User: The target is KhpA, an RNA-binding protein from an unclassified Candidatus Dependentiae bacterium, or possibly one domain of it. The binder is a nanobody, numbered sequentially along its chain.

Target: MIKDLVEYTIKKIVEEPEKVSVIETQEGKRIVLEVRVASVDVGKVIGKEGRTIKALRNMVSALSEKDSEFLLDVVEAK

Starting binder: EVQLVESGGGLVQAGGSLRLSCVASGITISGRLMAWYRQPPGNERDWVATIGYRSTDYADSVKGRFTVSRDNAKNTLYLQMNSLEPEDTATYYCWDVKYDIWGQGTLVTVSS

The two are predicted to dock like this:
């Protein structure tokens, strides 16, 4: 599943991989991916000059149906 | 043609406030993952804030002082900056993750 690959990838780049989870929900015709990470790791997911989050967005797009609409959230894990 | 245009920068004294705007054309910003970055003089662009579908996130250095928001009707992203410090001096850029498009930047100078 796309969420499992995203979760695996995020766990390899963060300080606290045990706090990483990815939740996928359907909202109408859109798929919402909620990436949850520790507070210290939010900046790592965004990345220097946006490189990491852009790469993440591109990976999701490449693995999804053509013309699928994705929305992304990056959230601090509680 | 997708374009982002920042405005609202200027000179402000420490402790002051500014609101930056980023007007988008060629795309609809609703629900999109977008961010504010800043580039201090002679330095790299640093992440400031991100707004997603339902989320907002902030760099530790600006939490509690800055607020990112958007007005879908005006197709505009905002950064409200309060309690400004000289260390906030930078050129501020808005960025769209999907199209990898940056605005031209707006300069904020915070004097002590």
């Amino acid at each position: 599943m796309i969420k499992d690959l995203v979760e695996y990838t995020i766990k390899k780049i963060v300080e606290e991989p045990e706090k990483v989870s990815v939740i996928e929900t359907q909202e109408g015709k859109r798929i919402v991916l909620e990436v949850r990470v520790a507070s210290v790791d939010v900046g790592k997911v965004i990345g220097k000059e946006g490189r990491t989050i852009k790469a993440l967005r591109n990976m999701v797009s490449a693995l999804s149906e053509k013309d699928s609409e994705f929305l992304l959230d990056v959230v601090e894990a509680k | 043609e997708v374009q982002l245009v920042e405005s609202g920068g200027g000179l402000v004294q420490a402790g002051g406030s500014l609101r930056l705007s980023c007007v988008a054309s060629g795309i609809t910003i609703s629900g999109r993952l977008m961010a504010w970055y800043r580039q201090p003089p002679g330095n790299e662009r640093d992440w400031v804030a991100t707004i997603g579908y339902r989320s907002t996130d902030y760099a530790d250095s600006v939490k509690g002082r800055f607020t990112v928001s958007r007005d879908n009707a005006k197709n505009t992203l905002y950064l409200q900056m309060n309690s400004l410090e000289p260390e906030d001096t930078a050129t501020y850029y808005c960025w769209d993750v999907k199209y990898d498009i940056w605005g031209q930047g707006t300069l904020v100078t915070v004097s002590s």

Where is the site?

Reply: It spans the target's helical residues V42, G43, I46, R51, I53, K54 and R57, the loop from G47 to G50, and strands that include E27, V32 and L71 to E76. All structures and binding effects here come from prediction, not laboratory measurement. Each step is compared with the template, the best design so far.

User: Say we put W95F into the binder. Gain, loss, or no real change?

Reply: A predicted loss. W95, in CDR3, rests against the target's G50, I53 and K54. Phenylalanine only grazes the target's R57, and the binder docks differently, so a smaller ring seems unable to fill that space.

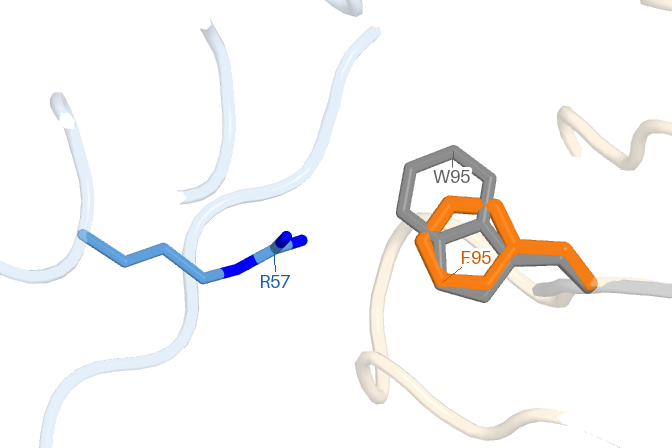
W95F near the target's R57, with the old binder laid onto the new pose, the old side chain gray, the new one orange and target residues blue. Here and below, any dashes link polar atoms that lie close in one sampled model; the description keeps to bonds found in a majority of the models.

User: Is binding preserved, improved, or reduced following G52L/W95Y?

Reply: Reduced, in the model. In CDR2, G52 skims the target's L72 and D73, whereas leucine meets V75 and E76. Tyrosine trades the tryptophan's packing for a hydrogen bond to the target's R57. The pose shifts, moving the binder's L33 off the target's I53 and L72. Neither swap can be blamed alone.

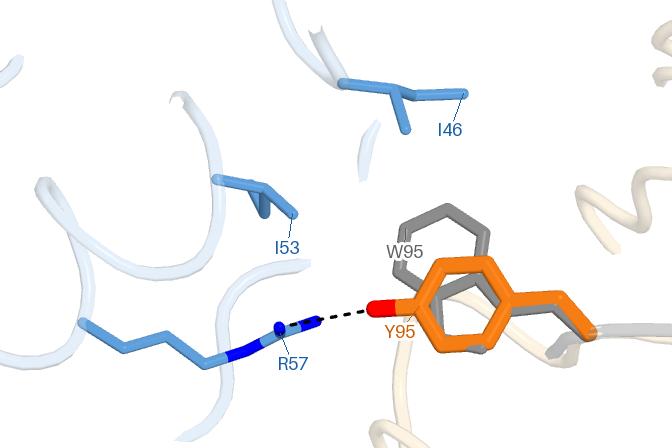
W95Y with the target's I46, I53 and R57, the old binder laid onto the new pose.

User: Should Y99S be avoided?

Reply: No, it boosts predicted binding and joins the template. Neither residue at this CDR3 position touches the target steadily, so the contacts don't explain the gain.

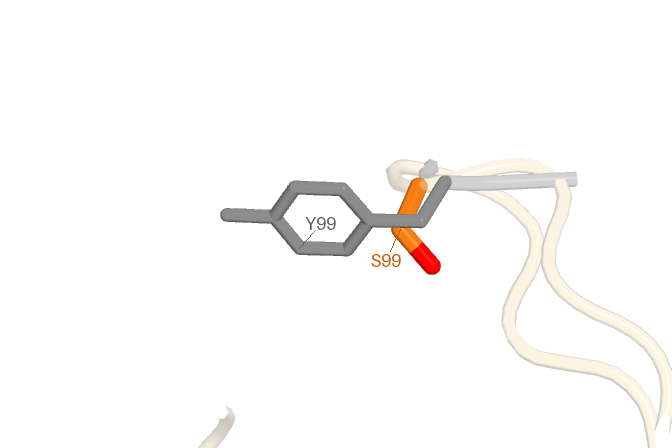
Y99S, with no target residue close enough to be drawn.

User: Tell me whether T50S/W95L leaves binding better or worse than the template's.

Reply: Far worse, by prediction. In CDR2, T50 sits against the target's I46, which serine hardly reaches. Leucine at 95 only brushes the target's E49 and G50. Both swaps remove bulk, which probably loosens the fit, though their shares can't be separated.

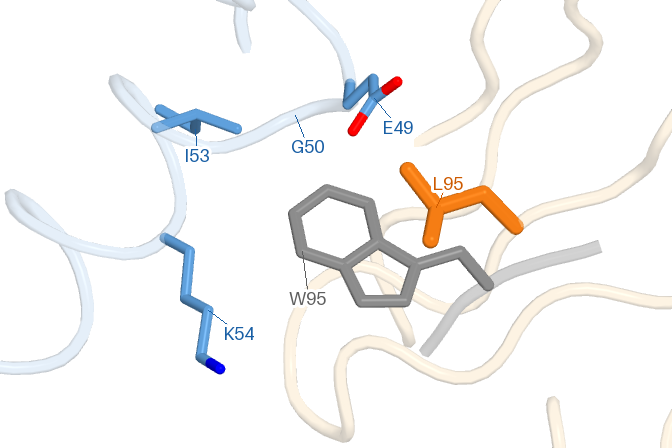
W95L with the target's E49, G50, I53 and K54.

User: What's Y53S/R54D likely to do to binding?

Reply: Likely diminish it. In CDR2, Y53 lies against the target's V32 and L71 and hydrogen-bonds to E27, while the binder's R54 forms a salt bridge with that same glutamate. The variant docks differently, with both new residues bonding to the target's E76. Losing the ring and reversing a charge beside an acidic strand could each contribute.

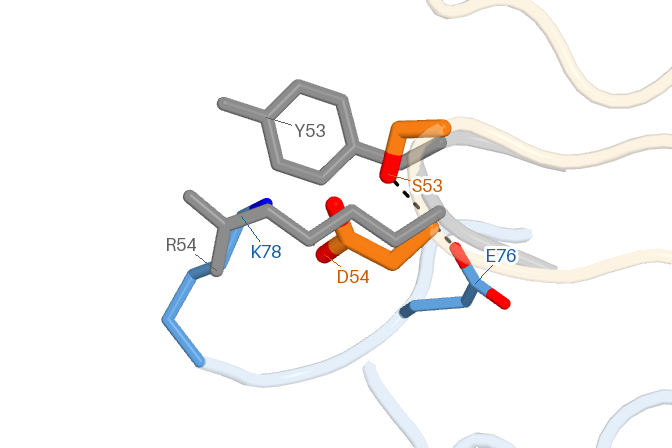
Y53S/R54D with the target's E76 and K78, the old binder laid onto the new pose.

User: Suppose we make G52H. Gain, loss, or no real change?

Reply: A large predicted loss, with no reliable pose. Glycine lies just beside the target's L72 and D73. Taken with the earlier leucine variant, this suggests little room for a bulky side chain.

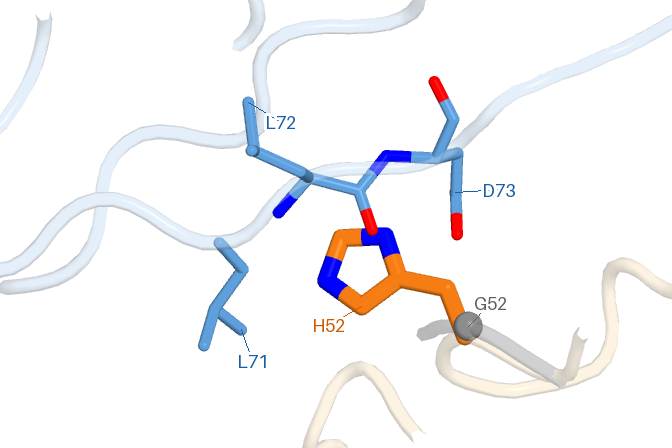
G52H beside the target's L71, L72 and D73, the variant laid onto the earlier design's pose.

User: Does V97D preserve, improve, or reduce binding?

Reply: It reduces predicted binding. V97, in CDR3, contacts the target's I53 and R57. Aspartate gains a salt bridge with R57 but gives up I53, and the binder's L33 loses I53 too. Covering that hydrophobic side chain appears to be worth more than the charge pair.

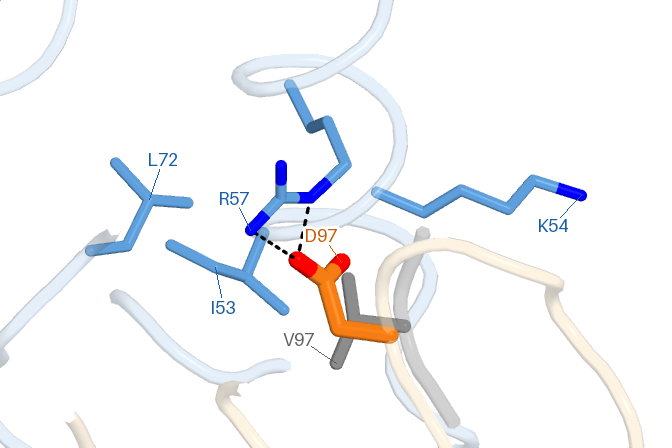
V97D with the target's I53, K54, R57 and L72.

User: Is S55R one to avoid?

Reply: Yes, predicted binding drops sharply. S55, in CDR2, hydrogen-bonds to the target's D73 and the backbone of V74. Arginine instead lies against V75 and forms a salt bridge with E34, close to the target's like-charged R36. Its long reach seems a poor trade for serine's close bonds to the strand.

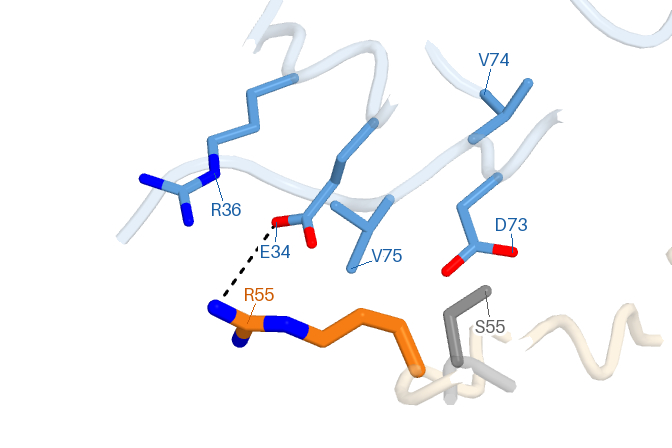
S55R with the target's E34, R36, D73, V74 and V75.

User: Does Y53R leave binding better or worse?

Reply: Worse, in the model. Tyrosine's contacts with the target's E27, V32, L71 and D73 vanish, and arginine bonds to E76 in a different pose. As with the serine variant, losing a nonpolar surface against the strands may be what dislodges the loop.

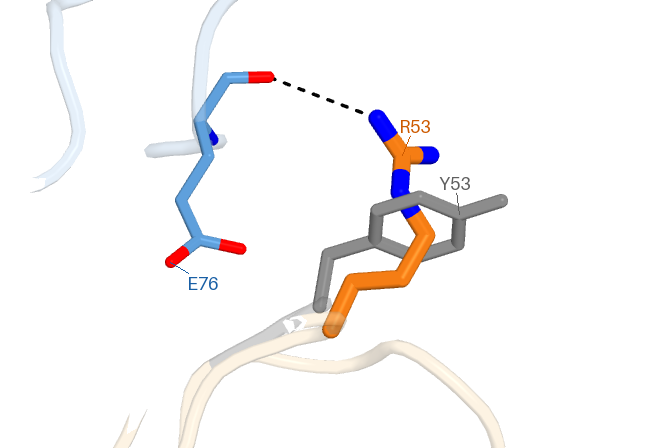
Y53R with the target's E76, the old binder laid onto the new pose.

User: What would L33D likely do?

Reply: Likely weaken binding greatly, and the model finds no dependable pose. L33, in CDR1, nestles against the target's I53 and L72. A charge between those hydrophobic residues would probably shed water with nothing to compensate.

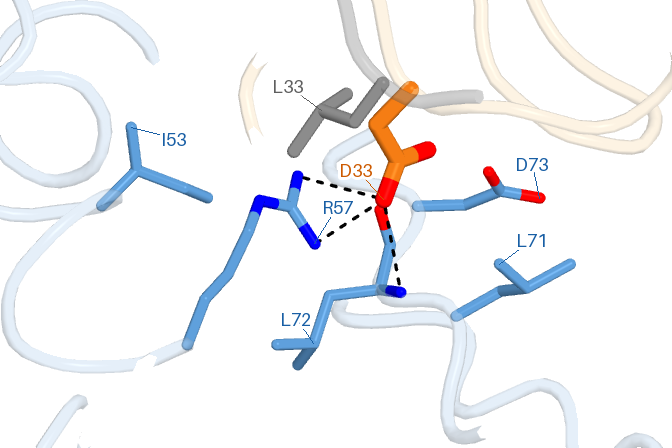
L33D with the target's I53, R57, L71, L72 and D73.

User: Say we introduce K98Y. Gain, loss, or no real change?

Reply: No real change is predicted, so lysine stays. K98, in CDR3, touches the target's R57 despite their like charges. Tyrosine keeps that contact, reaches the target's L71 and hydrogen-bonds to the backbone of L72. The binder's Y53 loses L71 meanwhile, so the changes may cancel.

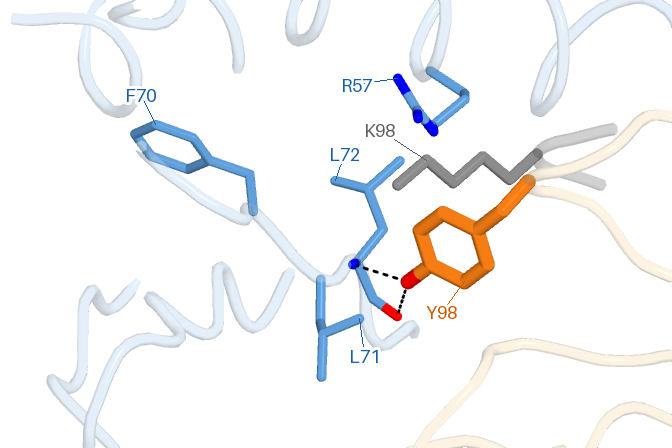
K98Y with the target's R57, F70, L71 and L72.

User: Is binding preserved, improved, or reduced with L33I?

Reply: Greatly reduced, by prediction, and no trustworthy pose emerges. Isoleucine is as large and hydrophobic as leucine but branches nearer the backbone. That suggests the fit against the target's I53 and L72 depends on shape as well as chemistry.

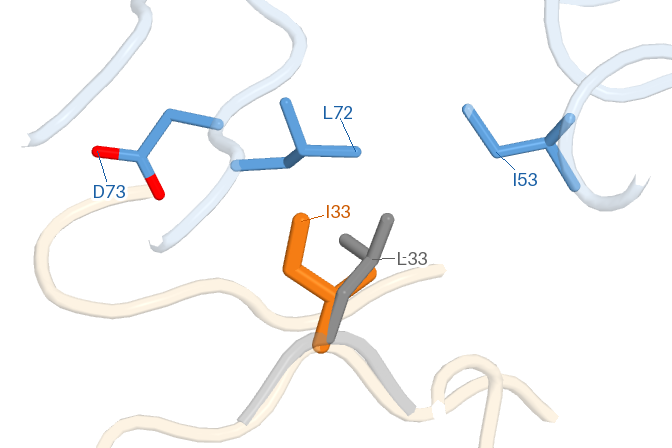
L33I with the target's I53, L72 and D73, the variant laid onto the earlier design's pose.

User: Should Y53P/D57V be avoided?

Reply: No, predicted binding improves, and both swaps enter the template alongside Y99S. Proline drops tyrosine's bond to the target's E27 but rests on L71 and D73, while the binder's R54 picks up the target's T25 and V32. Further along CDR2, D57 touches the target's V42, and valine extends this to V74 and V75. A nonpolar residue plausibly suits that patch better, but neither swap is tested alone.

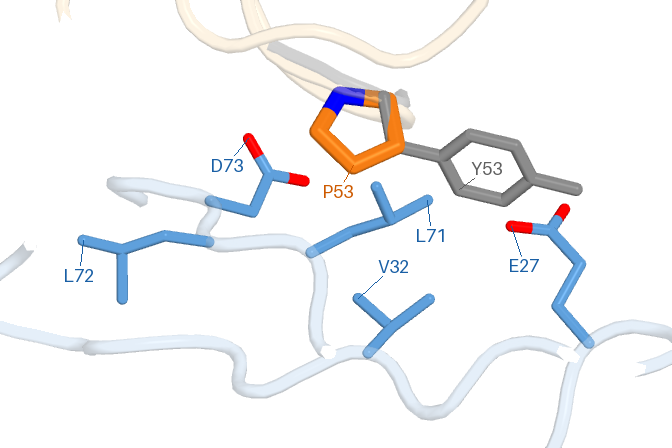
Y53P with the target's E27, V32, L71, L72 and D73.

User: Tell me whether T50V leaves binding better or worse.

Reply: Better, in the model, and it is carried forward. Both residues contact the target's I46, but valine has a methyl in place of the hydroxyl, probably a better match for isoleucine. In the binder's framework, Y37 regains its packing on the target's G50, and E44 forms a salt bridge with the target's R51.

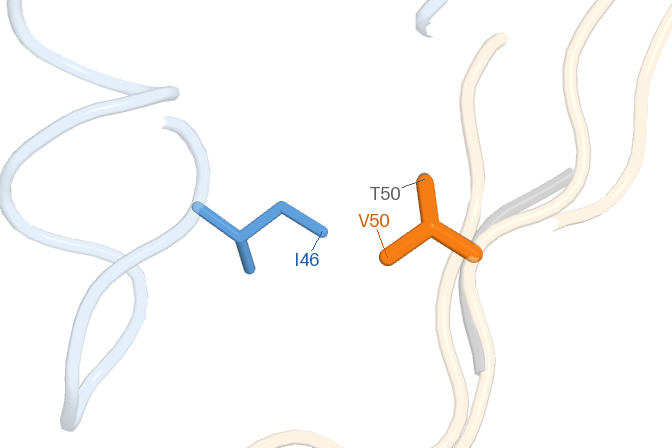
T50V with the target's I46.

User: What's S55G likely to do?

Reply: Likely weaken binding. In this template, serine's backbone hydrogen-bonds to the target's D73. Glycine hardly touches D73, and the binder's R54 slips off the target's V32. Added flexibility may unsettle the loop, so smallness alone seems insufficient here.

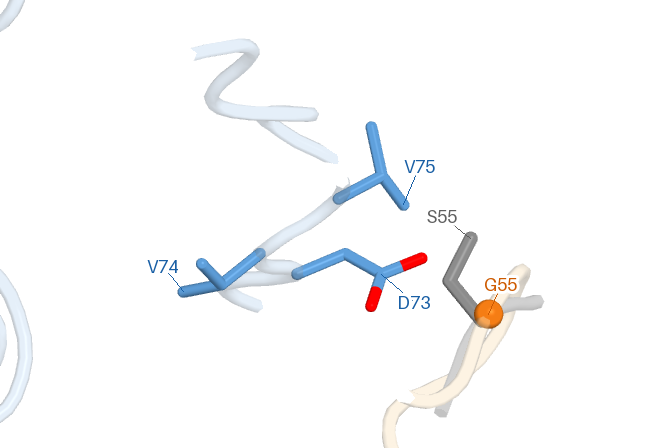
S55G with the target's D73, V74 and V75.

User: Suppose the binder carries P53I. Gain, loss, or no real change?

Reply: No real change is expected, so proline stays. Proline rests on the target's L71 and D73, while isoleucine covers V32 and L71 and bonds to D73 through its backbone. The position seems to accept several shapes with a nonpolar surface.

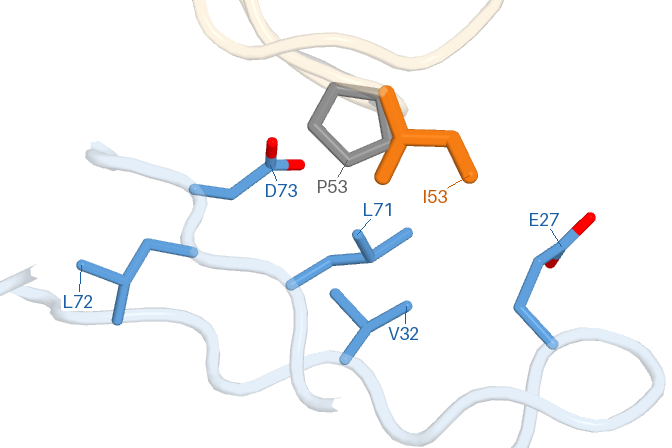
P53I with the target's E27, V32, L71, L72 and D73.

User: Is binding preserved, improved, or reduced after W95E?

Reply: Reduced, according to the prediction. Glutamate forms a salt bridge with the target's K54 but loses tryptophan's packing on G50, I53 and K54. The binder's Y37 also loses its hydrogen bonds to the backbone of the target's G47 and G50. The broad ring may help seat its neighbours.

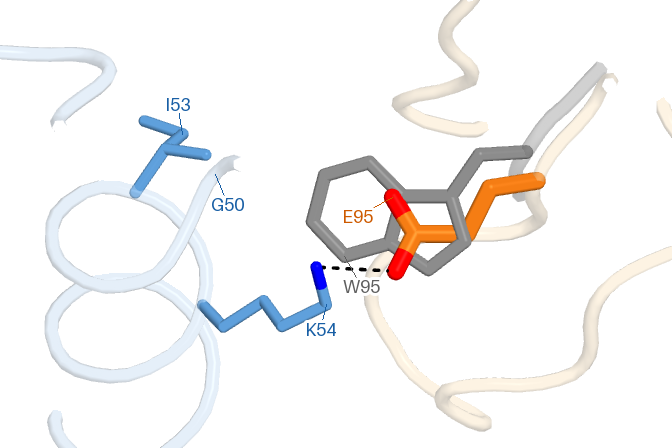
W95E with the target's G50, I53 and K54.

User: Should we avoid S55K/W95T?

Reply: Yes, predicted binding falls steeply, leaving no credible pose. Lysine replaces the serine bonded to the target's D73, and threonine replaces the ring lying against its helix. Both positions have resisted single swaps, so either or both could be responsible.

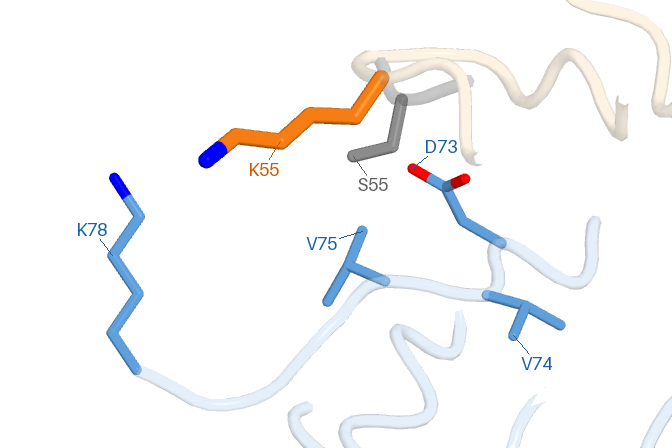
S55K with the target's D73, V74, V75 and K78.

User: Does L33F leave binding better or worse?

Reply: Worse, by prediction. Phenylalanine keeps leucine's contacts with the target's I53 and L72 and adds D73 and V74. However, the binder's V57 loses V74, and its V97 loses the target's I53. The larger ring apparently crowds out its neighbours.

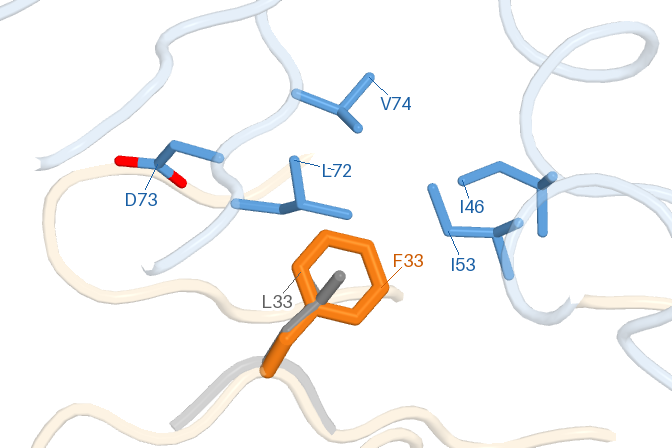
L33F with the target's I46, I53, L72, D73 and V74.

User: Which design comes out best overall?

Reply: The one carrying T50V/Y53P/D57V/Y99S. Its predicted binding is far better than the starting binder's, and its interface is modelled with confidence.

Final binder: EVQLVESGGGLVQAGGSLRLSCVASGITISGRLMAWYRQPPGNERDWVAVIGPRSTVYADSVKGRFTVSRDNAKNTLYLQMNSLEPEDTATYYCWDVKSDIWGQGTLVTVSS

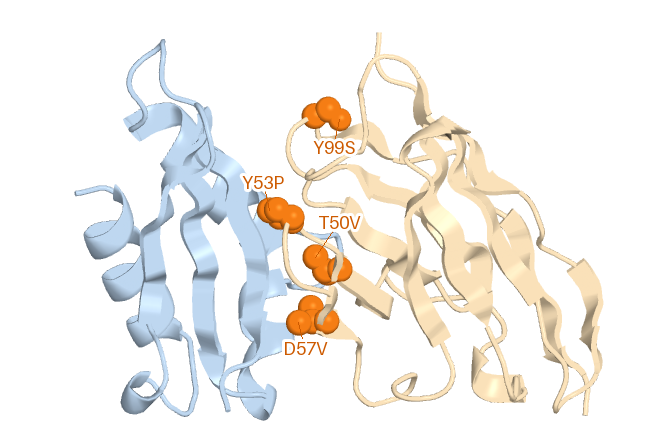
The whole final complex, with the target pale blue, the binder pale orange and the side chains that differ from the start as orange spheres.

User: So what does this target want from a binder?

Reply: The predictions favor a closely fitted hydrophobic core. On the binder, that means tryptophan at 95 against the target's G50, I53 and K54, leucine at 33 against I53 and L72, and valine at 97 against I53 and R57. Valine at 50 suits the target's I46.

Along the target's strands, they favor glycine at binder position 52, serine at 55 and a nonpolar residue such as proline or isoleucine at 53. Valine at 57 and arginine at 54, which pairs with the target's E27 and E34, also fit, though neither is tested alone. Position 98 accepts lysine or tyrosine, and serine is preferred to tyrosine at 99 for no evident reason.

Several modelled contacts go untested. The binder's W47 covers the target's V42, G43 and I46, its Y37 and E44 to D46 hold the region from G47 to R51, and its K63 and D100 pair with the target's E76 and K54.

The predictions argue against shrinking W95, reshaping L33, adding bulk at 52, placing long basic residues or glycine at 55, and trading core packing for a salt bridge.